Biochemist: The target is a YkgJ family cysteine cluster protein from Caldicellulosiruptor.

Target sequence: MPSSILFNIPRHACLNCGACCGPVLATKSEIETVKRYVENSISQEEQKRLLSQKKHPLVCPYRDIQMKKCAIYPVRPLICRLFGVVKEMECKYGNSYELDGESFLSPHEEYFFLPNFLKGR

Starting minibinder sequence: GPKVEDIVFKKYRLKKLFNDPEIDLMIIIYAAKQLLNNDDDGDLSSSDRRELREILRLAERLLERGDYDKDRIDRAFERLMRIIERVYN

Predicted structure:
Amino acid sequence: MPSSILFNIPRHACLNCGACCGPVLATKSEIETVKRYVENSISQEEQKRLLSQKKHPLVCPYRDIQMKKCAIYPVRPLICRLFGVVKEMECKYGNSYELDGESFLSPHEEYFFLPNFLKGR
Amino acid sequence: GPKVEDIVFKKYRLKKLFNDPEIDLMIIIYAAKQLLNNDDDGDLSSSDRRELREILRLAERLLERGDYDKDRIDRAFERLMRIIERVYN
């Protein structure tokens, strides 16, 4: 995913309901960014707290159920930023925009499931 | 009550964006593997583990062969969701 596309995504105010926080597909560059964020910006204590929240695999590991927020919000992959913005990915509480979702996807990027980088020990 | 419905509702959103049964199969495979590999608490019964392995083999076979029968994919996902709901409810 080119970084310039992330700068061009208009803002949709997430209400932190968690309905969109499922498995995340991300590029290698996005995955590395999340990895660095977890290592550099989330304390070990906070990582343990997030891991202690029992979540089934269709829930994103970075969804903070207790605090009702995304623990990696500043570095969310593109897919997570499109809910409420593109026609194809609706927000439960309504869309702010109805842009064409395919315009944001690079035909040359490969997508992988975002790993759980949280460390409990 | 529990937040399972809020969490699980997302099964169709990636599909809408890509409209791609390959992604559906990848999600099923991912979830089945995560359940089988991360059962540290012993929440899965022997019957659940057997069912998950069957779901996994079916989804992998469909993906490998490019057999994107929507009814089979939907049924595999429903089987997966029944296990998830039982274990996490």
């Amino acid at each position: 995913m080119p970084s310039s596309i992330l700068f061009n995504i208009p803002r949709h105010a997430c209400l932190n309901c968690g309905a969109c926080c499922g498995p995340v597909l991300a590029t290698k560059s996005e995955i590395e960014t999340v990895k660095r964020y977890v290592e550099n910006s989330i304390s070990q204590e906070e990582q343990k707290r997030l891991l202690s929240q029992k979540k089934h695999p269709l829930v994103c590991p970075y969804r903070d159920i207790q605090m009702k927020k995304c623990a990696i919000y500043p570095v969310r992959p593109l897919i997570c930023r499109l809910f409420g913005v593109v026609k194809e990915m609706e927000c439960k509480y309504g869309n702010s925009y109805e842009l064409d979702g395919e315009s944001f996807l690079s035909p040359h990027e490969e997508y992988f499931f975002l790993p759980n980088f949280l460390k409990g020990r | 009550g529990p937040k399972v419905e809020d969490i699980v509702f997302k099964k169709y959103r990636l599909k809408k964006l890509f409209n791609d049964p390959e992604i559906d199969l990848m999600i099923i495979i991912y979830a089945a593997k995560q359940l089988l590999n991360n059962d540290d608490d012993g929440d899965l019964s022997s019957s659940d583990r057997r069912e998950l392995r069957e779901i996994l083999r079916l989804a992998e076979r469909l993906l490998e062969r490019g057999d994107y029968d929507k009814d089979r994919i939907d049924r595999a996902f429903e089987r997966l969701m029944r296990i998830i709901e039982r274990v996490y409810n």

Structural biologist: All structures and outcomes here come from computational predictions of the interface, not from measurements.

Biochemist: The first candidate carries p.Lys10Tyr in the binder's first helix, where lysine lies against target Cys20 and Gly22. What happens?

Structural biologist: The modelled interaction gets stronger, so this becomes the template, the design that further substitutions build on and are compared with. Tyr10 keeps both contacts, adds target Pro23 and Phe83, and hydrogen-bonds to the Pro23 backbone. The broader contact probably helps, though the binder also shifts position.

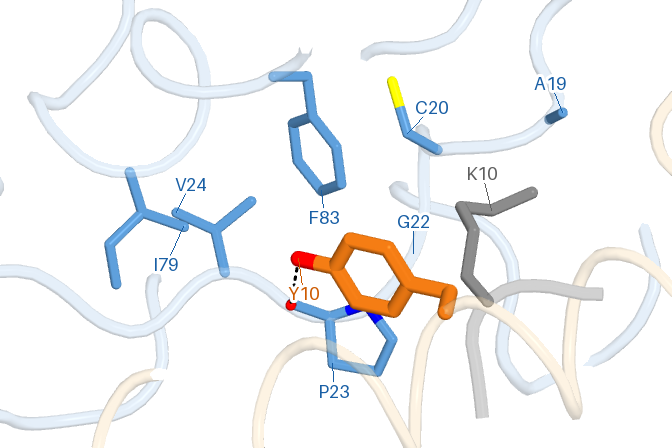
The p.Lys10Tyr substitution, with the old side chain gray, the new one orange, and target residues including Cys20, Pro23 and Phe83 blue. Here and below, any dashes link polar atoms that lie close in one sampled model; the text counts only contacts that most of the models share.

Biochemist: Next come p.Leu17Phe and p.Glu22Arg. Leu17, in helix 1, touches target Ile79, Leu82, Glu88, Met89, Gly101 and Leu105; Glu22, in helix 2, has no lasting target contact.

Structural biologist: The pair strengthens the predicted interaction and joins the template. Phe17 sits against target Leu82, Met89, Gly101 and Leu105, while Arg22 finds no partner. The ring may fill this largely hydrophobic patch better, but neither substitution is tested alone.

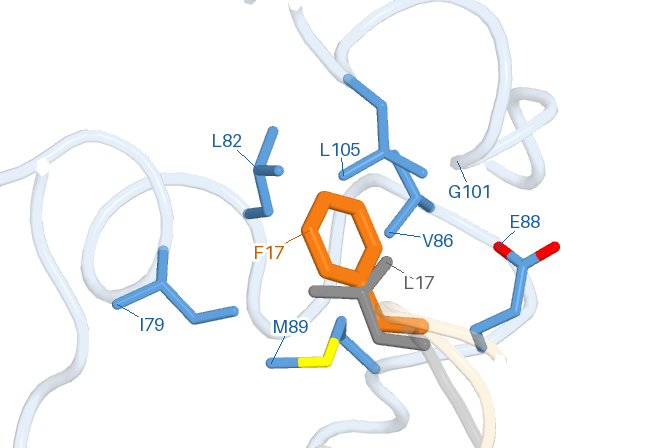
The p.Leu17Phe substitution among target Leu82, Met89 and Leu105.

Biochemist: What about p.Ile27Glu in helix 2, where isoleucine rests on target Phe113?

Structural biologist: The modelled interaction weakens, so Ile27 stays. Glu27 touches target Pro23 and Phe113, plausibly a poor setting for a charge. Binder Tyr10 also loses its hydrogen bond and its contacts with target Pro23 and Phe83.

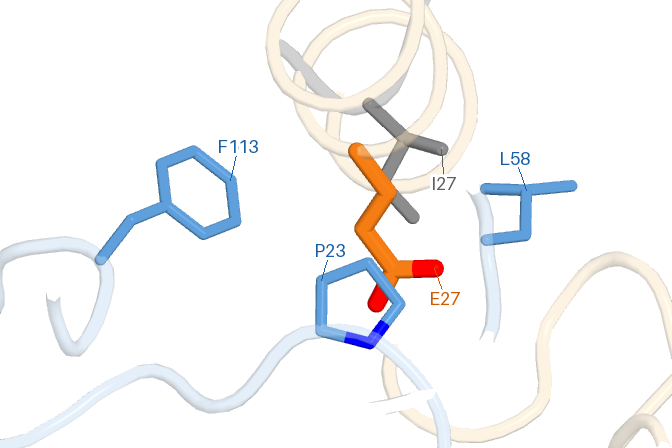
The p.Ile27Glu substitution beside target Pro23 and Phe113.

Biochemist: And p.Phe17Ile with p.Met81His? Phe17 occupies that hydrophobic patch, while Met81, in helix 4, only grazes target His56 and Leu58.

Structural biologist: Predicted binding is weaker, and both are dropped. Ile17 still reaches the patch but misses target Leu82, and His81 makes no lasting contact. A smaller, branched side chain may fit less well, although the histidine could contribute.

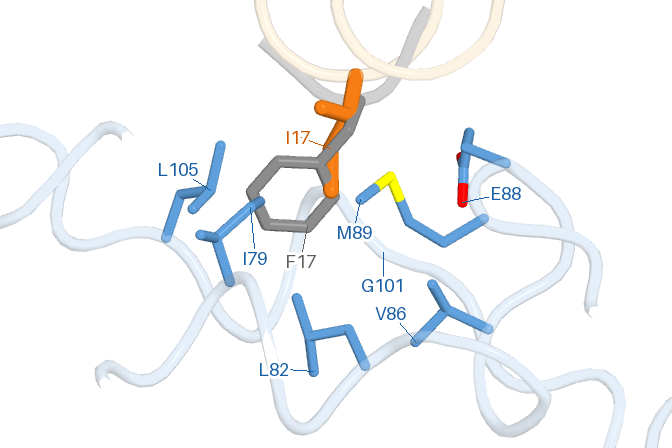
The p.Phe17Ile substitution among target Ile79, Leu82 and Met89.

Biochemist: Now p.Lys11Leu in helix 1 and p.Asp48Val in helix 3. Neither original residue consistently touches the target.

Structural biologist: This gives a stronger modelled interaction, and both carry forward. Leu11 meets target Pro23, while Val48 remains off the interface. Binder Gln34 also gains contact with target Leu58 and a hydrogen bond to the target's Pro57 backbone. Added nonpolar contact may help, but the credit cannot be divided.

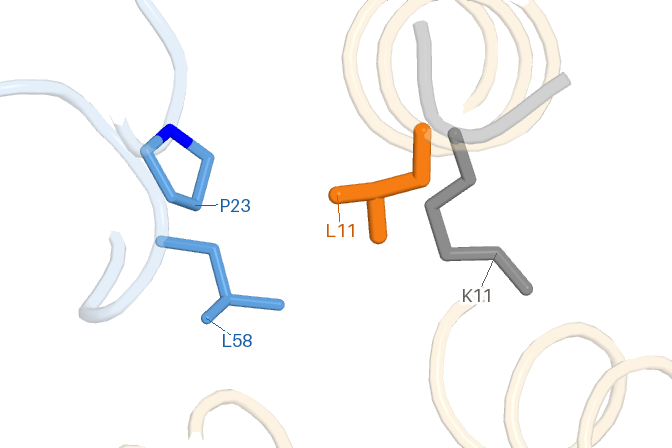
The p.Lys11Leu substitution near target Pro23 and Leu58.

Biochemist: How does p.Phe17Tyr fare? In this template, Phe17 touches target Ile79, Leu82, Glu88, Met89, Gly101 and Leu105.

Structural biologist: The computed interaction gets much weaker, so phenylalanine stays. Tyr17 loses target Ile79 and Gly101. Since the only addition is a hydroxyl, the patch probably lacks either room or a hydrogen-bonding partner for it.

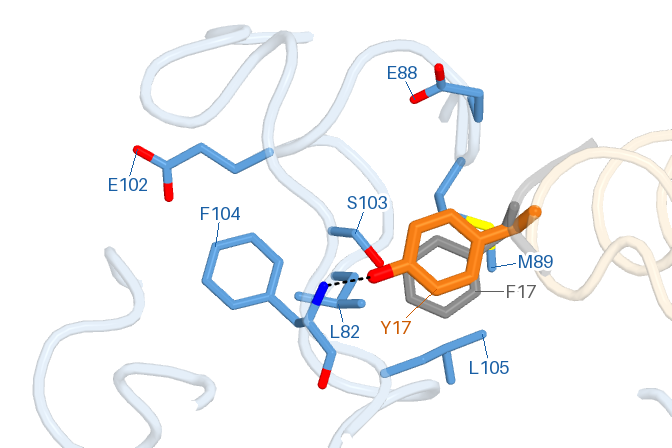
The p.Phe17Tyr substitution among target Leu82, Met89 and Leu105.

Biochemist: Take p.Arg13Tyr with p.Phe18Ser, both in helix 1. Arg13 contacts target Phe83, Met89 and Glu90; Phe18 contacts target Leu25, Ile79, Leu105 and Tyr111.

Structural biologist: A far weaker modelled interaction leaves the template unchanged. The binder docks differently, with Tyr13 on target Glu88, Met89 and Leu105, and Ser18 on target Leu25 alone. Losing the Phe18 ring plausibly removes an anchor, though the tyrosine may matter too.

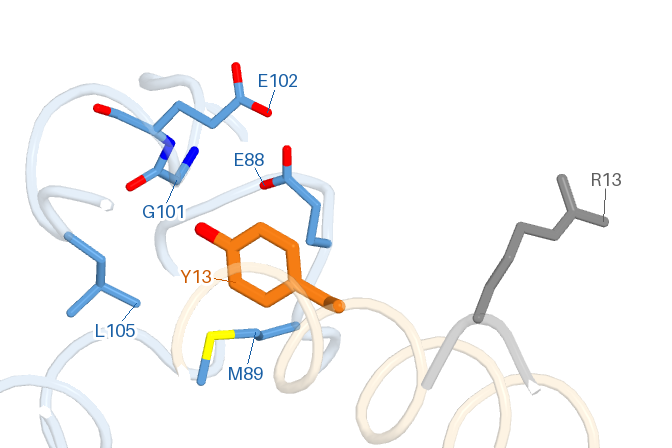
The p.Arg13Tyr substitution near target Glu88, Met89 and Leu105, with the old binder overlaid on the new pose.

Biochemist: What of p.Tyr30Trp and p.Asn38Glu? Tyr30, in helix 2, lies against target Pro23 and Phe113, and the binder's loop residue Asn38 touches target Pro57.

Structural biologist: Together they weaken the predicted interaction, and neither is kept. Trp30 has the same partners, while Glu38 leaves Pro57 and only brushes target Asn116. Binder Gln34 loses its hydrogen bond. The larger ring seems to offer little to offset those losses.

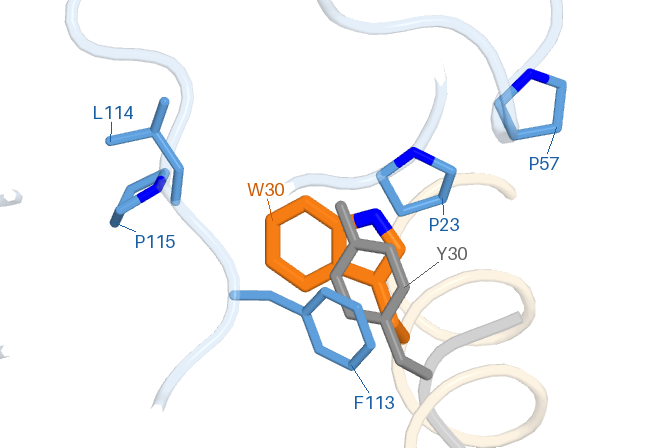
The p.Tyr30Trp substitution near target Pro23, Pro57 and Phe113.

Biochemist: Within helix 2 come p.Met26Lys and p.Ala31Ile. Met26 skims target Leu25, Tyr111 and Phe113, and Ala31 touches target Leu58.

Structural biologist: The modelled interaction is essentially unchanged, so the template stands. Lys26 forms a salt bridge with target Glu110, and Ile31 stays on Leu58. The bridge may merely repay the cost of drawing its charges away from water.

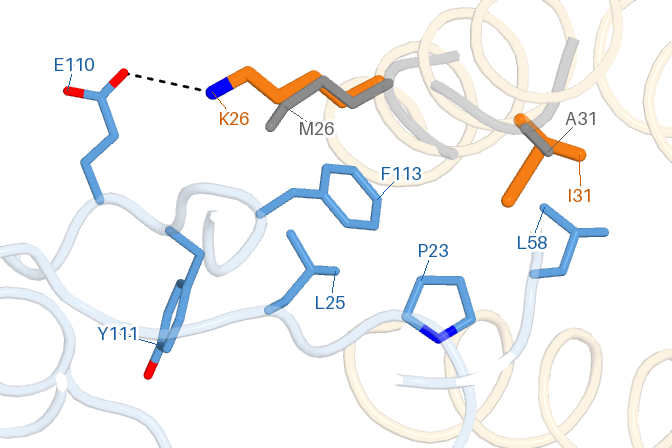
The p.Met26Lys and p.Ala31Ile substitutions with target Leu58, Glu110 and Phe113.

Biochemist: And p.Tyr10Glu? Tyr10 touches target Cys20, Gly22, Pro23 and Phe83, and hydrogen-bonds to the Pro23 backbone.

Structural biologist: Predicted strength holds about level, and Tyr10 is retained. Glu10 gives up Pro23 but keeps the other partners, so neither the ring nor that hydrogen bond appears essential. Reaching target Phe83, which the starting lysine misses, may matter more.

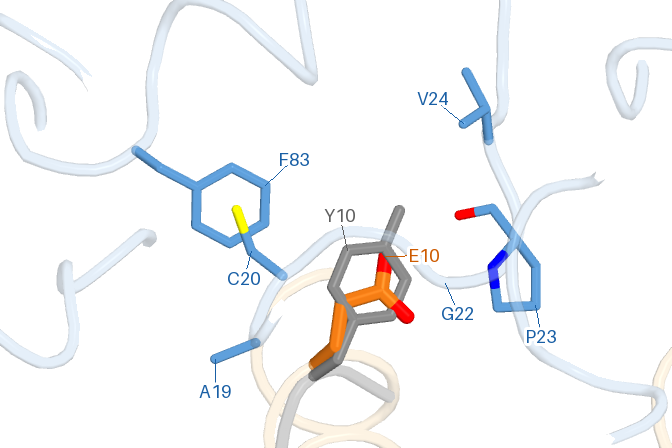
The p.Tyr10Glu substitution beside target Cys20, Gly22 and Phe83.

Biochemist: Another candidate replaces that same tyrosine, pairing p.Tyr10Val with p.Leu35Met. Leu35, in helix 2, rests on target Pro57 and Leu58.

Structural biologist: Here the modelled interaction gets weaker, and both are discarded. Val10 touches only target Cys20, and Met35 only target Pro57. Valine is probably too short to reach Phe83, but the change at binder position 35 could share responsibility.

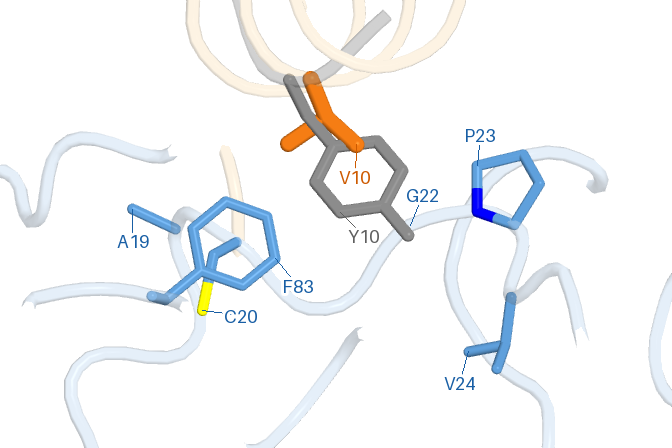
The p.Tyr10Val substitution with target Cys20, Pro23 and Phe83.

Biochemist: What does p.Phe18Tyr do, where the ring meets target Leu25, Ile79, Leu105 and Tyr111?

Structural biologist: It weakens the computed interaction, so Phe18 remains. Tyr18 keeps those partners and even hydrogen-bonds to the target's Leu25 backbone. That bond may not pay for placing a hydroxyl in nonpolar surroundings, and binder Gln34 also loses its hold on target Pro57 and Leu58.

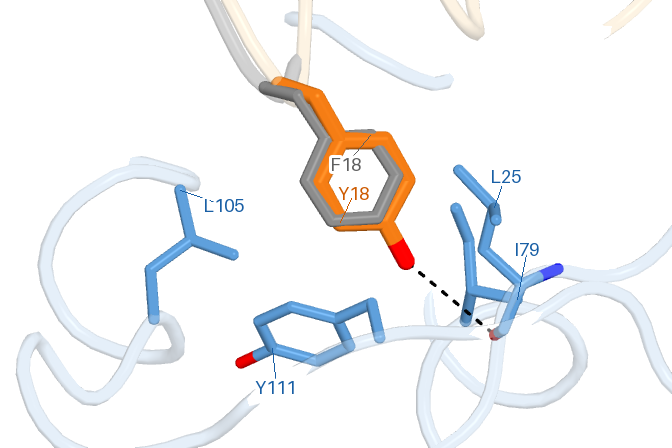
The p.Phe18Tyr substitution among target Leu25, Ile79, Leu105 and Tyr111.

Biochemist: Consider p.Leu11Ile with p.Asn38Trp. Leu11 touches target Pro23, and Asn38 touches target Pro57.

Structural biologist: There is little change in the modelled interaction, and neither is adopted. Neither Ile11 nor Trp38 consistently meets the target. The old contacts may be dispensable, or offset by new ones such as binder Met81 against target Leu58.

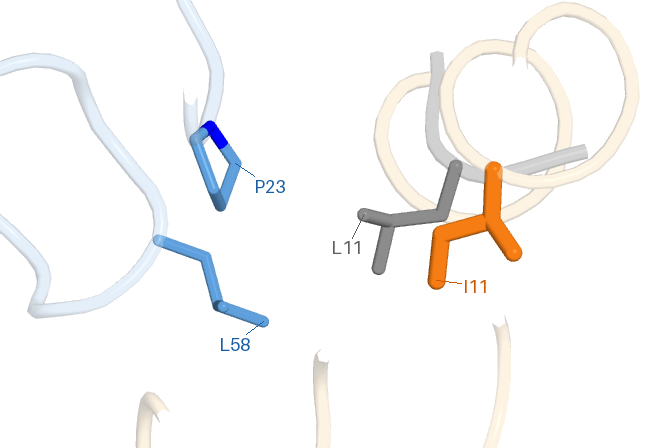
The p.Leu11Ile substitution near target Pro23 and Leu58.

Biochemist: With p.Arg13Asp, the charge reverses on a residue lying against target Phe83, Met89 and Glu90. What follows?

Structural biologist: The predicted interaction stays about as strong, and the template keeps arginine. Asp13 touches target Met89 and hydrogen-bonds to the Glu90 backbone, suggesting that this position does not need a positive charge.

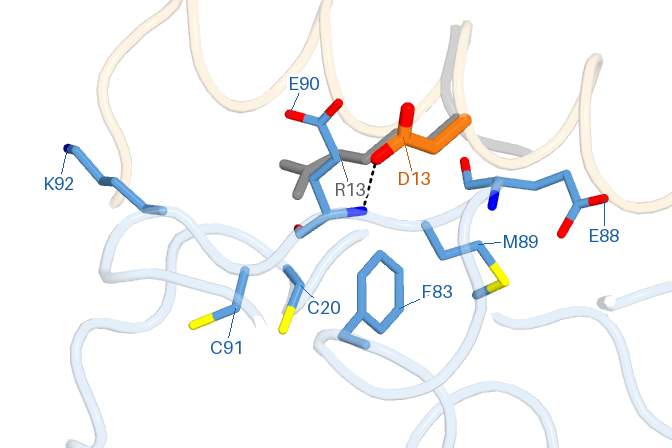
The p.Arg13Asp substitution beside target Phe83, Met89 and Glu90.

Biochemist: How about p.Ile27Trp and p.Gln34Glu in helix 2? Ile27 contacts target Phe113, while Gln34 touches target Leu58 and hydrogen-bonds to the Pro57 backbone.

Structural biologist: The modelled interaction comes out weaker, so neither is kept. Trp27 spreads over target Pro23, Leu25 and Phe113, while binder Leu11 loses Pro23. Glu34 keeps Leu58 but loses the hydrogen bond, presumably because a carboxylate cannot donate one. Crowding or the missing bond could be responsible.

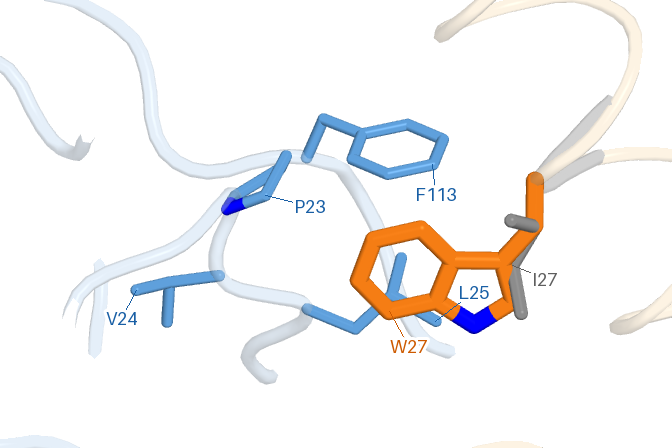
The p.Ile27Trp substitution among target Pro23, Leu25 and Phe113.

Biochemist: And p.Lys16Ile with p.Asn38Thr? Lys16, in helix 1, lies against target Glu88, and Asn38 against target Pro57.

Structural biologist: Predicted binding becomes much weaker, and the template stands. Neither new residue holds a target contact, and binder Gln34 and Leu35 both lose target Leu58, with Gln34 also losing its hydrogen bond. Since p.Asn38Trp is tolerated in its pairing, removing the lysine beside an acidic residue is a plausible cause, though unproven.

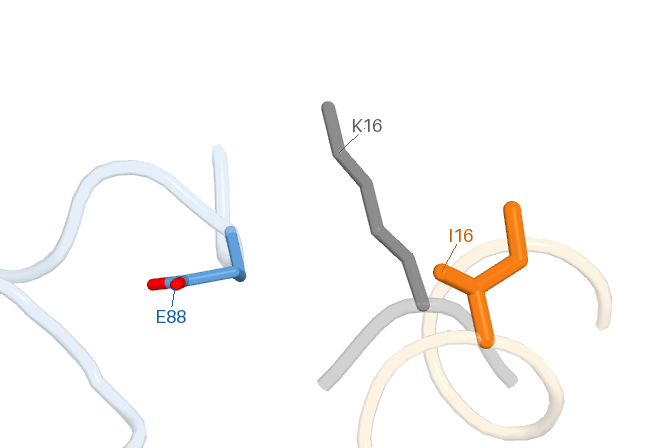
The p.Lys16Ile substitution beside target Glu88.

Biochemist: Which design comes out best overall?

Structural biologist: The template carrying p.Lys10Tyr, p.Lys11Leu, p.Leu17Phe, p.Glu22Arg and p.Asp48Val. Its modelled interaction is much stronger than the starting design's, and its interface is predicted with confidence.

Final sequence: GPKVEDIVFYLYRLKKFFNDPRIDLMIIIYAAKQLLNNDDDGDLSSSVRRELREILRLAERLLERGDYDKDRIDRAFERLMRIIERVYN

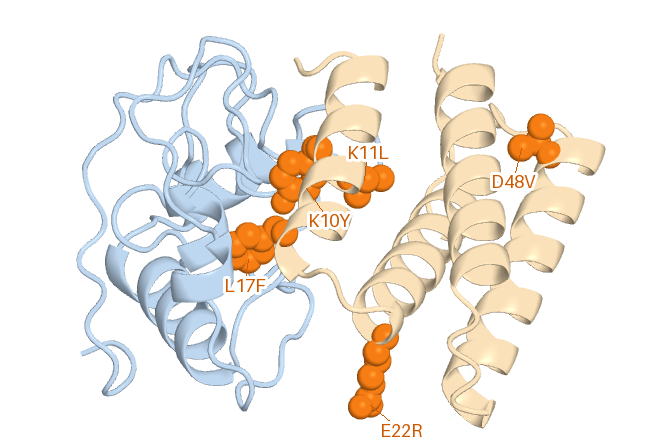
The final complex, with the target pale blue, the binder pale orange, and side chains that differ from the start as orange spheres.

Biochemist: So what does this target want from a binder?

Structural biologist: The predictions favor phenylalanines at binder positions 17 and 18, covering the hydrophobic surface around target Ile79 and Leu105. At position 10 they favor a side chain that reaches target Phe83, whether tyrosine or glutamate. Position 13 accepts arginine or aspartate, while Lys16 seems worth keeping beside target Glu88.

On helix 2, the favored arrangement puts Ile27 and Tyr30 against target Phe113, with a hydrogen-bond donor, Gln34, and nonpolar Leu35 at target Pro57 and Leu58. Much of that evidence comes from paired substitutions, so it is less certain.

The predictions argue against tyrosine at binder position 18 and especially 17, and against glutamate at 27. More tentatively, they discourage small side chains at 10, 17 and 18. They appear to reward well-fitted nonpolar contact more reliably than an extra hydrogen bond or salt bridge.